# Fitting a nanobody to an acidic helical surface

How does a protein grip a surface where charged and greasy groups lie side by side? The site on this target, a DUF3144 domain-containing protein from Simiduia, is mostly helical and mixes aspartates and glutamates with aromatic rings and leucines. A binder has to cover the nonpolar groups while leaving the carboxylates either water or a polar partner. Every structure and binding outcome discussed here is computed rather than measured.

The target sequence is MAQTNDDAFWQLVEQFIERANDAPESLELTEVGGALMVAASRFNAYALAASSIDKASFKDDRDGLLKDYVNQFRSLLADDLEDYANHYKTLIGNTDEAGDA

The starting nanobody is QWQLVESGGGLVQAGGSLRLSCTASGFTFRRHFYSWYRQTAGNEREWVAYILLEIFMSYAKSVKGRFTISRDNAKNTVYLQMNSLKPEDTAVYYCATRSLLPSAGKELHWGQGTPVTVSS

In silico complex, binder last:
């Protein structure tokens, strides 16, 4: 059995996160997040345009495509934010780590 | 506390169609990734398709153009529409899910499977 697209997809997600973690130290975390957002917007717009049958179909589909992408990202981010809130110590670490001993 | 239940398998002649269903319960509202796998006797499970959210789908080369994955969020159900079936598609089909949450583990969680037999 060879590696499936399922595994390749998850590896790619992890690679994007690793690249963000390797960003120049001169950038704040929120600037790195902003760069990811711009990159995702540009690539997804390209991918949707390239997968359309033609220009007319793409133009007709734009509003629906935009709503779909925004709603899906909103759902992902909302869930991630709630998860960080519920598991803050595990995901970010202890604010009292001086007492680790 | 969550569970995946597959249904819709059975015996079908080559060239025929089947629609598999995978109904999720428990924390299904928070799950955005579902996949189908299949397994023949003596072999490892083979990936078939996945759906991420509602608009991102991918298929194994052997089924592309013949199989379609979809979901109905109101019913908490993921579907695999299998057309132009071949004897080589004979397998037990499994639904699987993986959490996207940062706190969650990375392992797939499996249903019980539904057998599909395609006769020549």
């Amino acid at each position: 059995m060879a590696q499936t697209n399922d595994d390749a997809f998850w590896q790619l997600v992890e690679q994007f996160i690793e690249r963000a973690n390797d960003a120049p130290e001169s950038l704040e975390l929120t600037e790195v997040g902003g760069a990811l957002m711009v990159a995702a917007s540009r690539f997804n717009a390209y991918a949707l345009a390239a997968s359309s049958i033609d220009k007319a179909s793409f133009k007709d589909d734009r509003d629906g495509l935009l709503k779909d992408y925004v709603n899906q990202f909103r759902s992902l981010l909302a869930d991630d934010l709630e998860d960080y809130a519920n598991h803050y110590k595990t995901l970010i670490g202890n604010t009292d780590e001086a007492g680790d001993a | 506390q969550w569970q995946l239940v597959e249904s819709g398998g059975g015996l079908v002649q080559a060239g025929g169609s089947l629609r598999l269903s995978c109904t999720a319960s428990g924390f299904t509202f928070r799950r955005h990734f579902y996949s189908w796998y299949r397994q023949t006797a003596g072999n490892e499970r083979e990936w078939v398709a996945y759906i991420l959210l509602e608009i991102f789908m991918s298929y194994a080369k052997s089924v592309k153009g013949r199989f379609t994955i979809s979901r109905d969020n109101a019913k908490n159900t993921v579907y695999l529409q299998m057309n132009s079936l071949k004897p080589e598609d004979t397998a037990v089909y499994y639904c699987a899910t993986r959490s996207l949450l940062p706190s969650a583990g990375k392992e797939l969680h499996w249903g019980q499977g539904t057998p599909v037999t395609v006769s020549s």

Residues are numbered sequentially along each chain, not by an antibody scheme. Each mutant is made from, and compared with, the best design so far, called the parent.

## 1. S58->I

Binder S58, in CDR2, hydrogen-bonds to target N5. In which direction does isoleucine shift affinity?

Downward, by prediction. The mutant has no reliably modelled binding pose. Isoleucine lacks a hydroxyl, so it probably gives up the bond while adding bulk beside a polar amide. S58 stays.

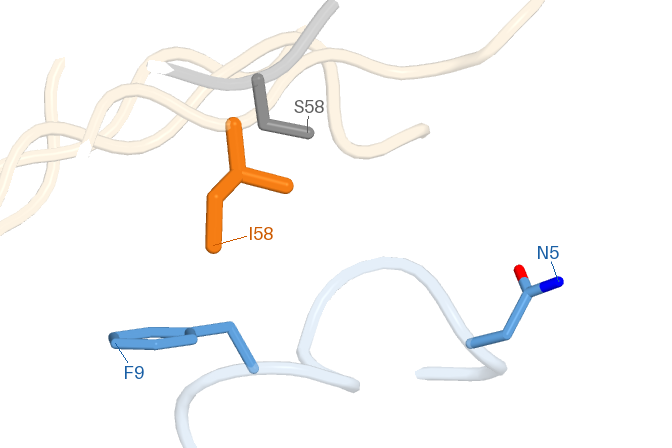
S58->I near target N5 and F9, with the old side chain gray, the new one orange and target residues blue. Each close-up shows one of several predicted models, with close polar atoms joined by dashes; a bond that most other predictions lack is treated as absent in the text.

## 2. R98->L

Binder R98, in CDR3, rests against target W10. Would a leucine mutant outcompete the parent?

No, it is predicted to lose, and its placement on the target is uncertain. Arginine can lay a long chain and a flat, charged tip against an indole ring, which the shorter, neutral leucine may be unable to imitate.

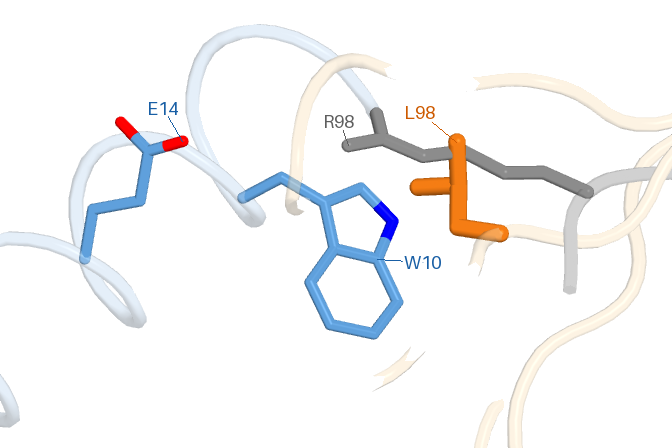
R98->L beside target W10 and E14.

## 3. K106->R

Binder K106, in CDR3, forms a salt bridge with target E14. What happens to binding with arginine there?

Predicted binding goes down, and no dependable pose emerges. Both side chains are positive, so shape may matter as well as charge, but there are no trustworthy contacts to show how.

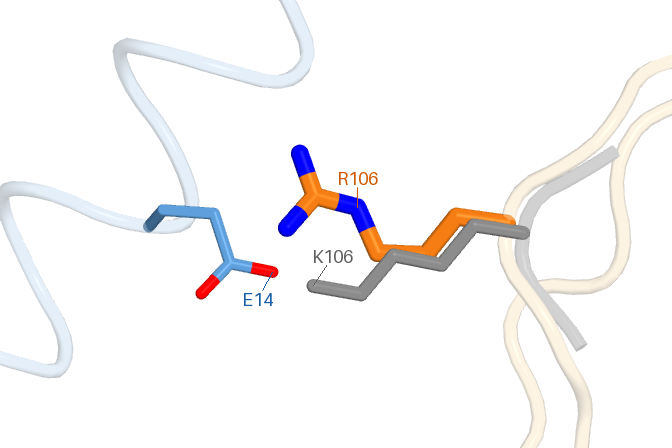
K106->R beside target E14.

## 4. I55->T

Binder I55, in CDR2, nestles against target D68, Y69 and Q72. Which way does threonine move affinity?

Affinity is expected to drop. The mutant cannot be placed with confidence. Threonine keeps the branched shape but is smaller and more polar, so it probably makes a poorer cover for this patch.

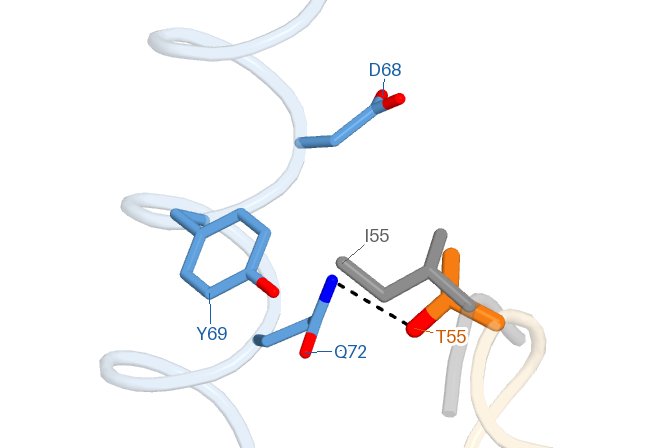
I55->T with target D68, Y69 and Q72.

## 5. L108->D

Binder L108, in CDR3, only grazes target D6. Would an aspartate mutant beat the parent to the target?

No, the prediction favors the parent and leaves the mutant's pose unresolved. The substitution would bring one carboxylate near another, making repulsion a plausible cause.

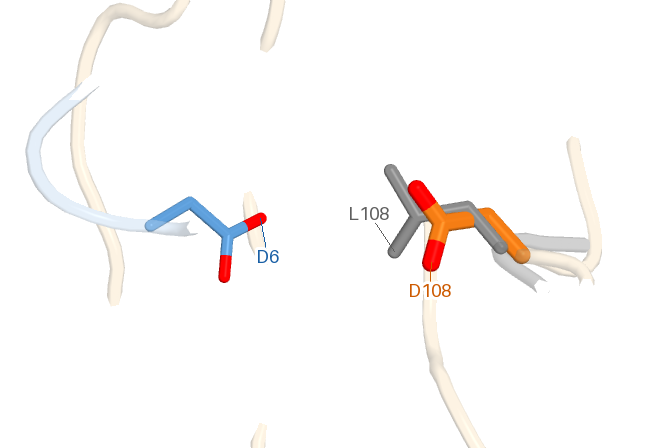
L108->D laid onto the parent's pose, near target D6.

## 6. R98->Y

The parent still has R98 lying against target W10. What happens to binding when tyrosine takes its place?

Computed binding falls, with no convincing arrangement of the complex. A ring apparently replaces arginine no more successfully than leucine does, which suggests that positive charge or flexible reach matters here.

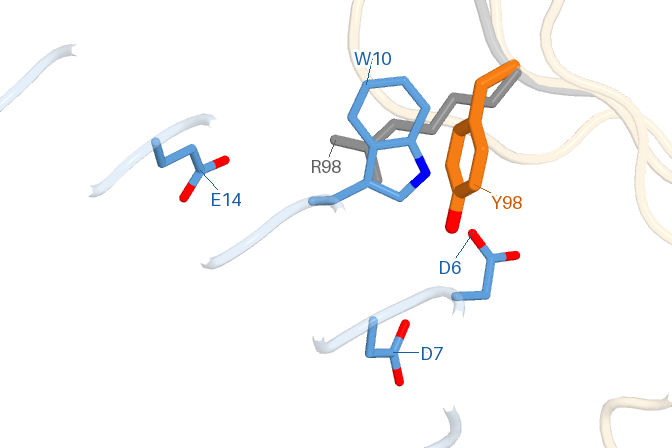
R98->Y laid onto the parent's pose, with target D6, D7, W10 and E14.

## 7. F33->L

Binder F33, in CDR1, contacts target D6, F9 and W10. In which direction does leucine shift affinity?

Predicted affinity moves downward, and the pose becomes uncertain. Leucine is still hydrophobic, but it probably cannot meet the target's aromatic side chains as a broad, flat ring does.

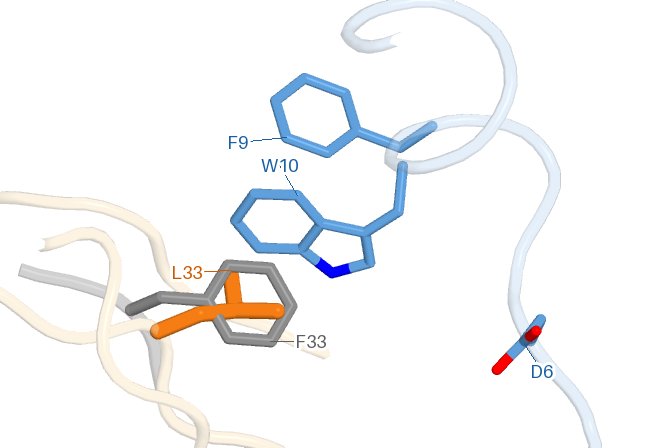
F33->L with target D6, F9 and W10.

## 8. L108->K

Binder L108 makes only glancing contact with target D6. Would a lysine mutant outcompete the parent?

Yes, it is predicted to win. K108 forms salt bridges with target D6 and D7. Together with the aspartate result, this suggests that the position responds to charge, with a long cation suiting the neighboring acids. This mutant becomes the parent.

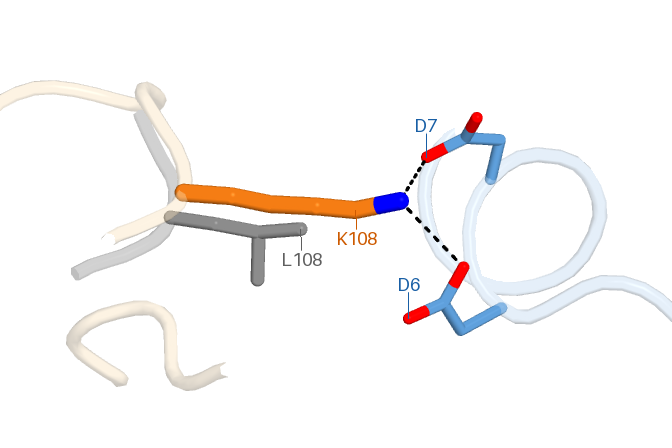
L108->K beside target D6 and D7.

## 9. Y59->T

Binder Y59, in CDR2, has no consistent contact with the target. What does threonine do to binding?

Predicted binding stays put. T59 makes no lasting contact either, so the side chain probably contributes little to the interface. The parent keeps Y59.

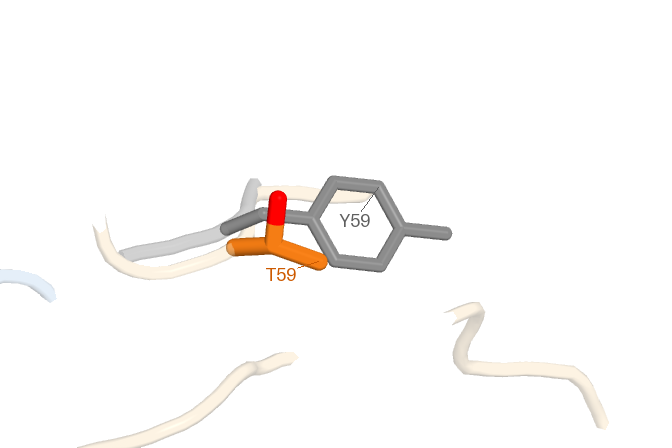
Y59->T, with no target residue close enough to be drawn.

## 10. E54->Y

Binder E54, in CDR2, hydrogen-bonds through its backbone to target Q72. Which way does tyrosine move affinity?

Neither way; computed affinity is about the same. Y54 merely brushes target N71 and Q72, while the backbone of binder I55 picks up a hydrogen bond to Q72. The loop seems able to hold that glutamine through its main chain with either side chain present. The substitution is not carried forward.

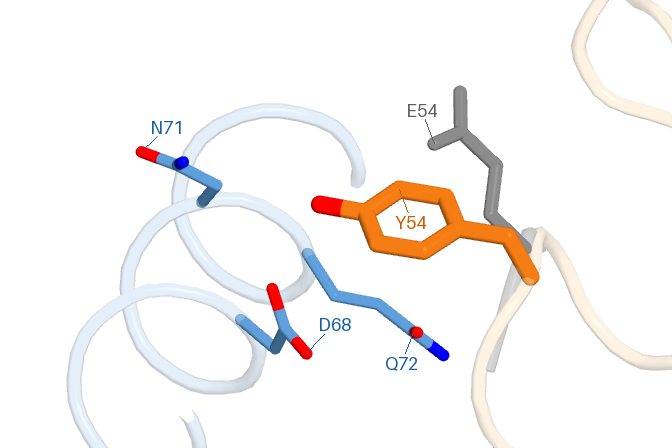
E54->Y with target D68, N71 and Q72.

## 11. F56->W

Binder F56, in CDR2, leans on target Y69. Would a tryptophan mutant outcompete the parent?

Plausibly not; they are predicted to be evenly matched. W56 hydrogen-bonds to target Y69 and lies against both Y69 and Q72. Elsewhere, binder R30 gains a salt bridge to target E82, and binder H32 and L101 gain a hydrogen bond and packing, respectively, with target D79. Binder R31, however, loses its packing and salt bridge with D79. The gains and losses may cancel, and F56 stays.

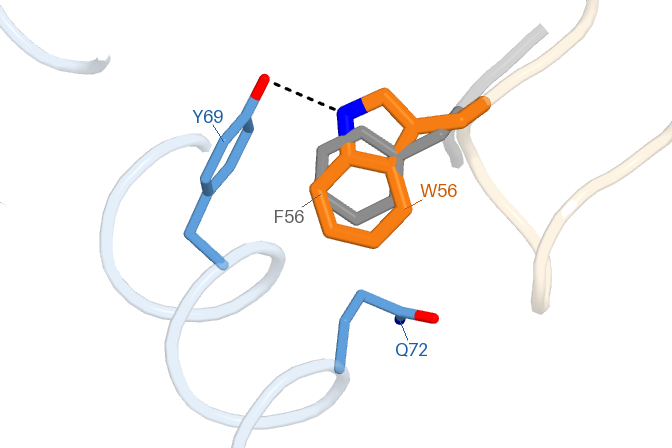
F56->W beside target Y69 and Q72.

## 12. L101->I

Binder L101, in CDR3, sits against target D83. What happens to binding with its isomer, isoleucine?

Predicted binding falls sharply, and no reliable pose remains. Size and hydrophobicity scarcely change, so shape is the likely cause. A branch next to the backbone may disturb this stretch of the loop.

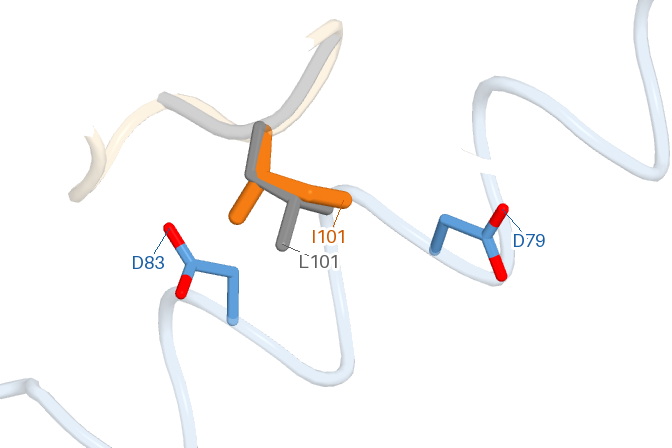
L101->I beside target D79 and D83.

## 13. L53->G

Binder L53, in CDR2, presses against target Q72 and L76. In which direction does glycine shift affinity?

Upward; affinity is predicted to rise. G53 hardly reaches Q72, so the contacts do not explain the gain. Glycine might relieve crowding or allow a more comfortable backbone turn. G53 joins K108 in the new parent.

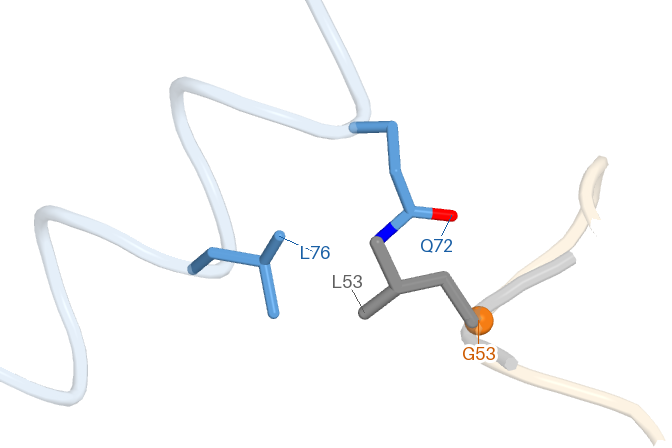
L53->G beside target Q72 and L76.

## 14. F33->I

Binder F33 still touches target D6, F9 and W10. Would an isoleucine mutant outcompete the parent?

No, it is predicted to lose by a wide margin. I33 keeps D6 and F9 but no longer reaches W10. Binder W47 also loses contact with target D6, although binder R98 gains a salt bridge to target D7. Both aliphatic replacements fare worse, which points to a need for the ring's shape and reach.

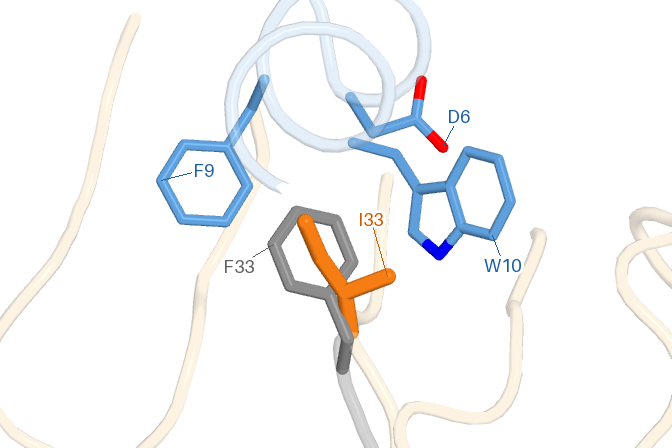
F33->I with target D6, F9 and W10.

## 15. R98->S

Binder R98 continues to flank target W10. What happens to binding when it becomes serine?

Modelled binding drops steeply. S98 is left with only a faint contact with W10, probably because it is too short. Leucine, tyrosine and serine all lack arginine's combination of length and charge, and both properties may count beside a tryptophan surrounded by acids.

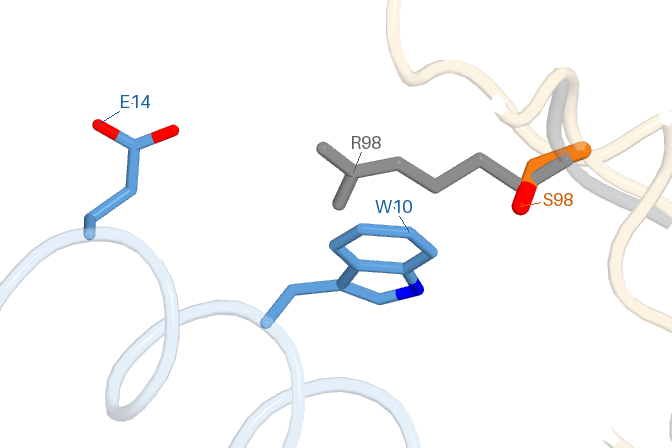
R98->S beside target W10 and E14.

## 16. R31->K

Binder R31, in CDR1, lies against target D79 and forms salt bridges with D79 and E82. Which way does lysine move affinity?

Computed affinity rises. K31 keeps the packing against D79 and the bridge to E82, but has no bridge to D79. These contacts offer no clear reason for the gain, though the slimmer tip may be easier to accommodate. The parent now carries K31 along with G53 and K108.

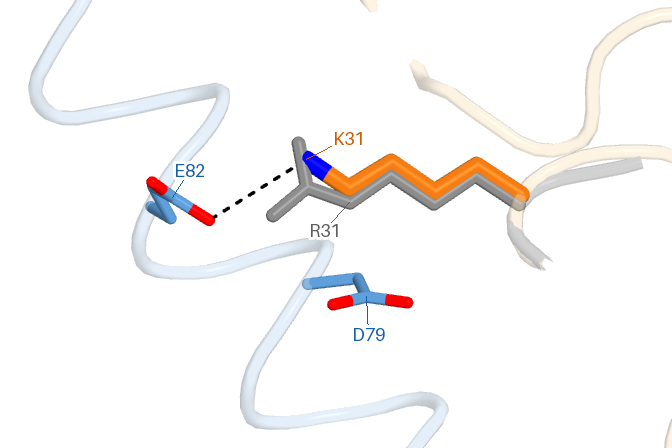
R31->K beside target D79 and E82.

## 17. S103->G

Binder S103, in CDR3, hydrogen-bonds to target D83 through both backbone and side chain, and touches target H87 and L91. Would a glycine mutant outcompete the parent?

No, it is expected to lose heavily, and its position on the target is unsettled. Glycine removes the hydroxyl and frees the backbone, which probably undoes the grip on the carboxylate.

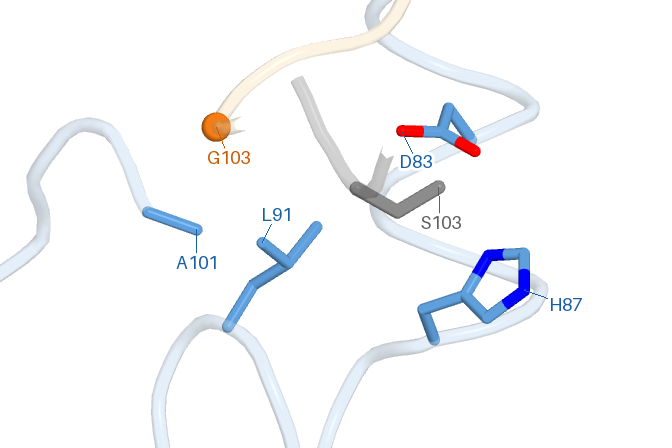
S103->G laid onto the parent's pose, with target D83, H87, L91 and A101.

## 18. I55->T

In the current parent, with glycine nearby at position 53, I55 still meets target D68, Y69 and Q72. What does threonine do to binding in this setting?

Predicted binding goes down again. This time the contacts can be read: T55 touches the same residues and adds a hydrogen bond to the backbone of D68. That bond apparently does not repay the loss of nonpolar surface.

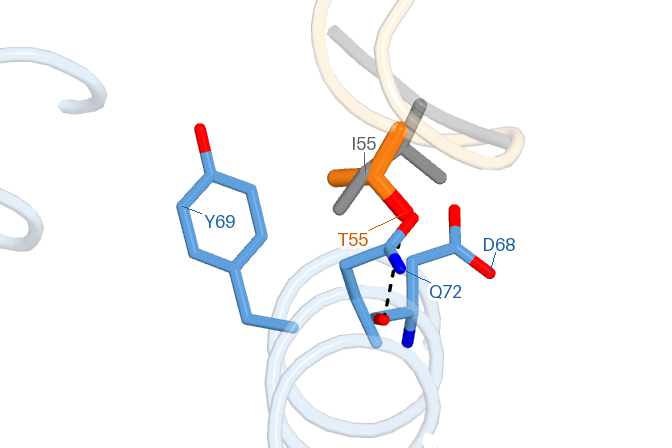
I55->T with target D68, Y69 and Q72.

## 19. K106->R

Binder K106 remains paired with target E14. In which direction does arginine shift affinity in the current parent?

Downward once more, by prediction. R106 keeps the salt bridge and also packs against E14, while binder R98 gains a bridge to target D7. However, binder Y37 loses its hydrogen bond and packing with target T4, and binder W47 loses contact with target D6. Accommodating the larger cation may pull the framework out of its preferred position. K106 stays.

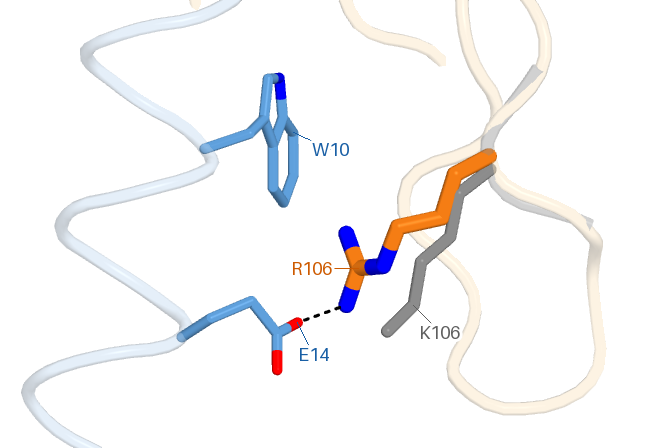
K106->R beside target W10 and E14.

## What the target wants from a binder

The best design is mutant 16, which carries R31->K/L53->G/L108->K. It is predicted to bind far better than the start, and its interface is modelled with confidence.

Its sequence is QWQLVESGGGLVQAGGSLRLSCTASGFTFRKHFYSWYRQTAGNEREWVAYILGEIFMSYAKSVKGRFTISRDNAKNTVYLQMNSLKPEDTAVYYCATRSLLPSAGKEKHWGQGTPVTVSS

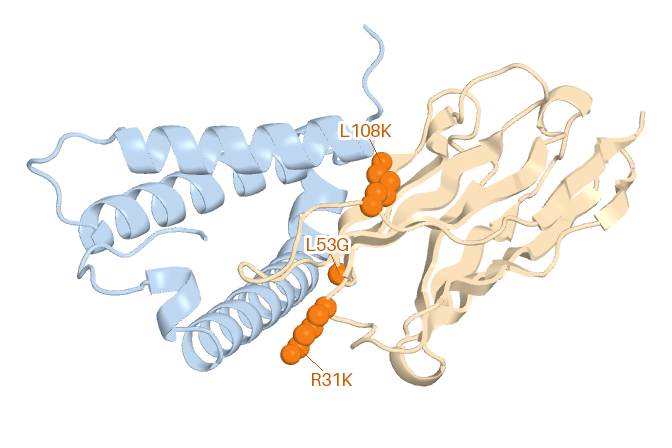
The whole final complex, with the target pale blue, the binder pale orange and the substitutions R31->K/L53->G/L108->K as orange spheres.

The predictions favor positive side chains facing the target's acids. Binder K108 pairs with target D6 and D7, K106 with E14, K31 with E82, and R30 with D79. The choice of cation matters, since lysine is preferred to arginine at binder positions 31 and 106. An acid at 108 is best avoided.

Around target F9 and W10, they favor the binder's aromatic F33 and long, charged R98 over every replacement tried. Binder Y50, L52 and L100 add packing there, and framework Y37 and W47 meet the target near its N-terminus, although none of these is varied. Near target Y69, the binder does better with isoleucine than threonine at 55, while phenylalanine and tryptophan serve about equally at 56. Serine is preferred to isoleucine at 58, a comparison made only in the starting design.

At target D83, the favored binder segment is L101, P102 and S103. Moving the leucine's branch or removing the serine's side chain carries a large predicted cost. Glycine is favored over leucine at binder position 53, whereas the substitutions tried at 54 and 59 make little difference. Overall, the predictions favor matching charge while preserving the shapes that fit around target W10 and D83, and they warn against assuming that a conservative substitution is harmless or that an extra contact is a gain.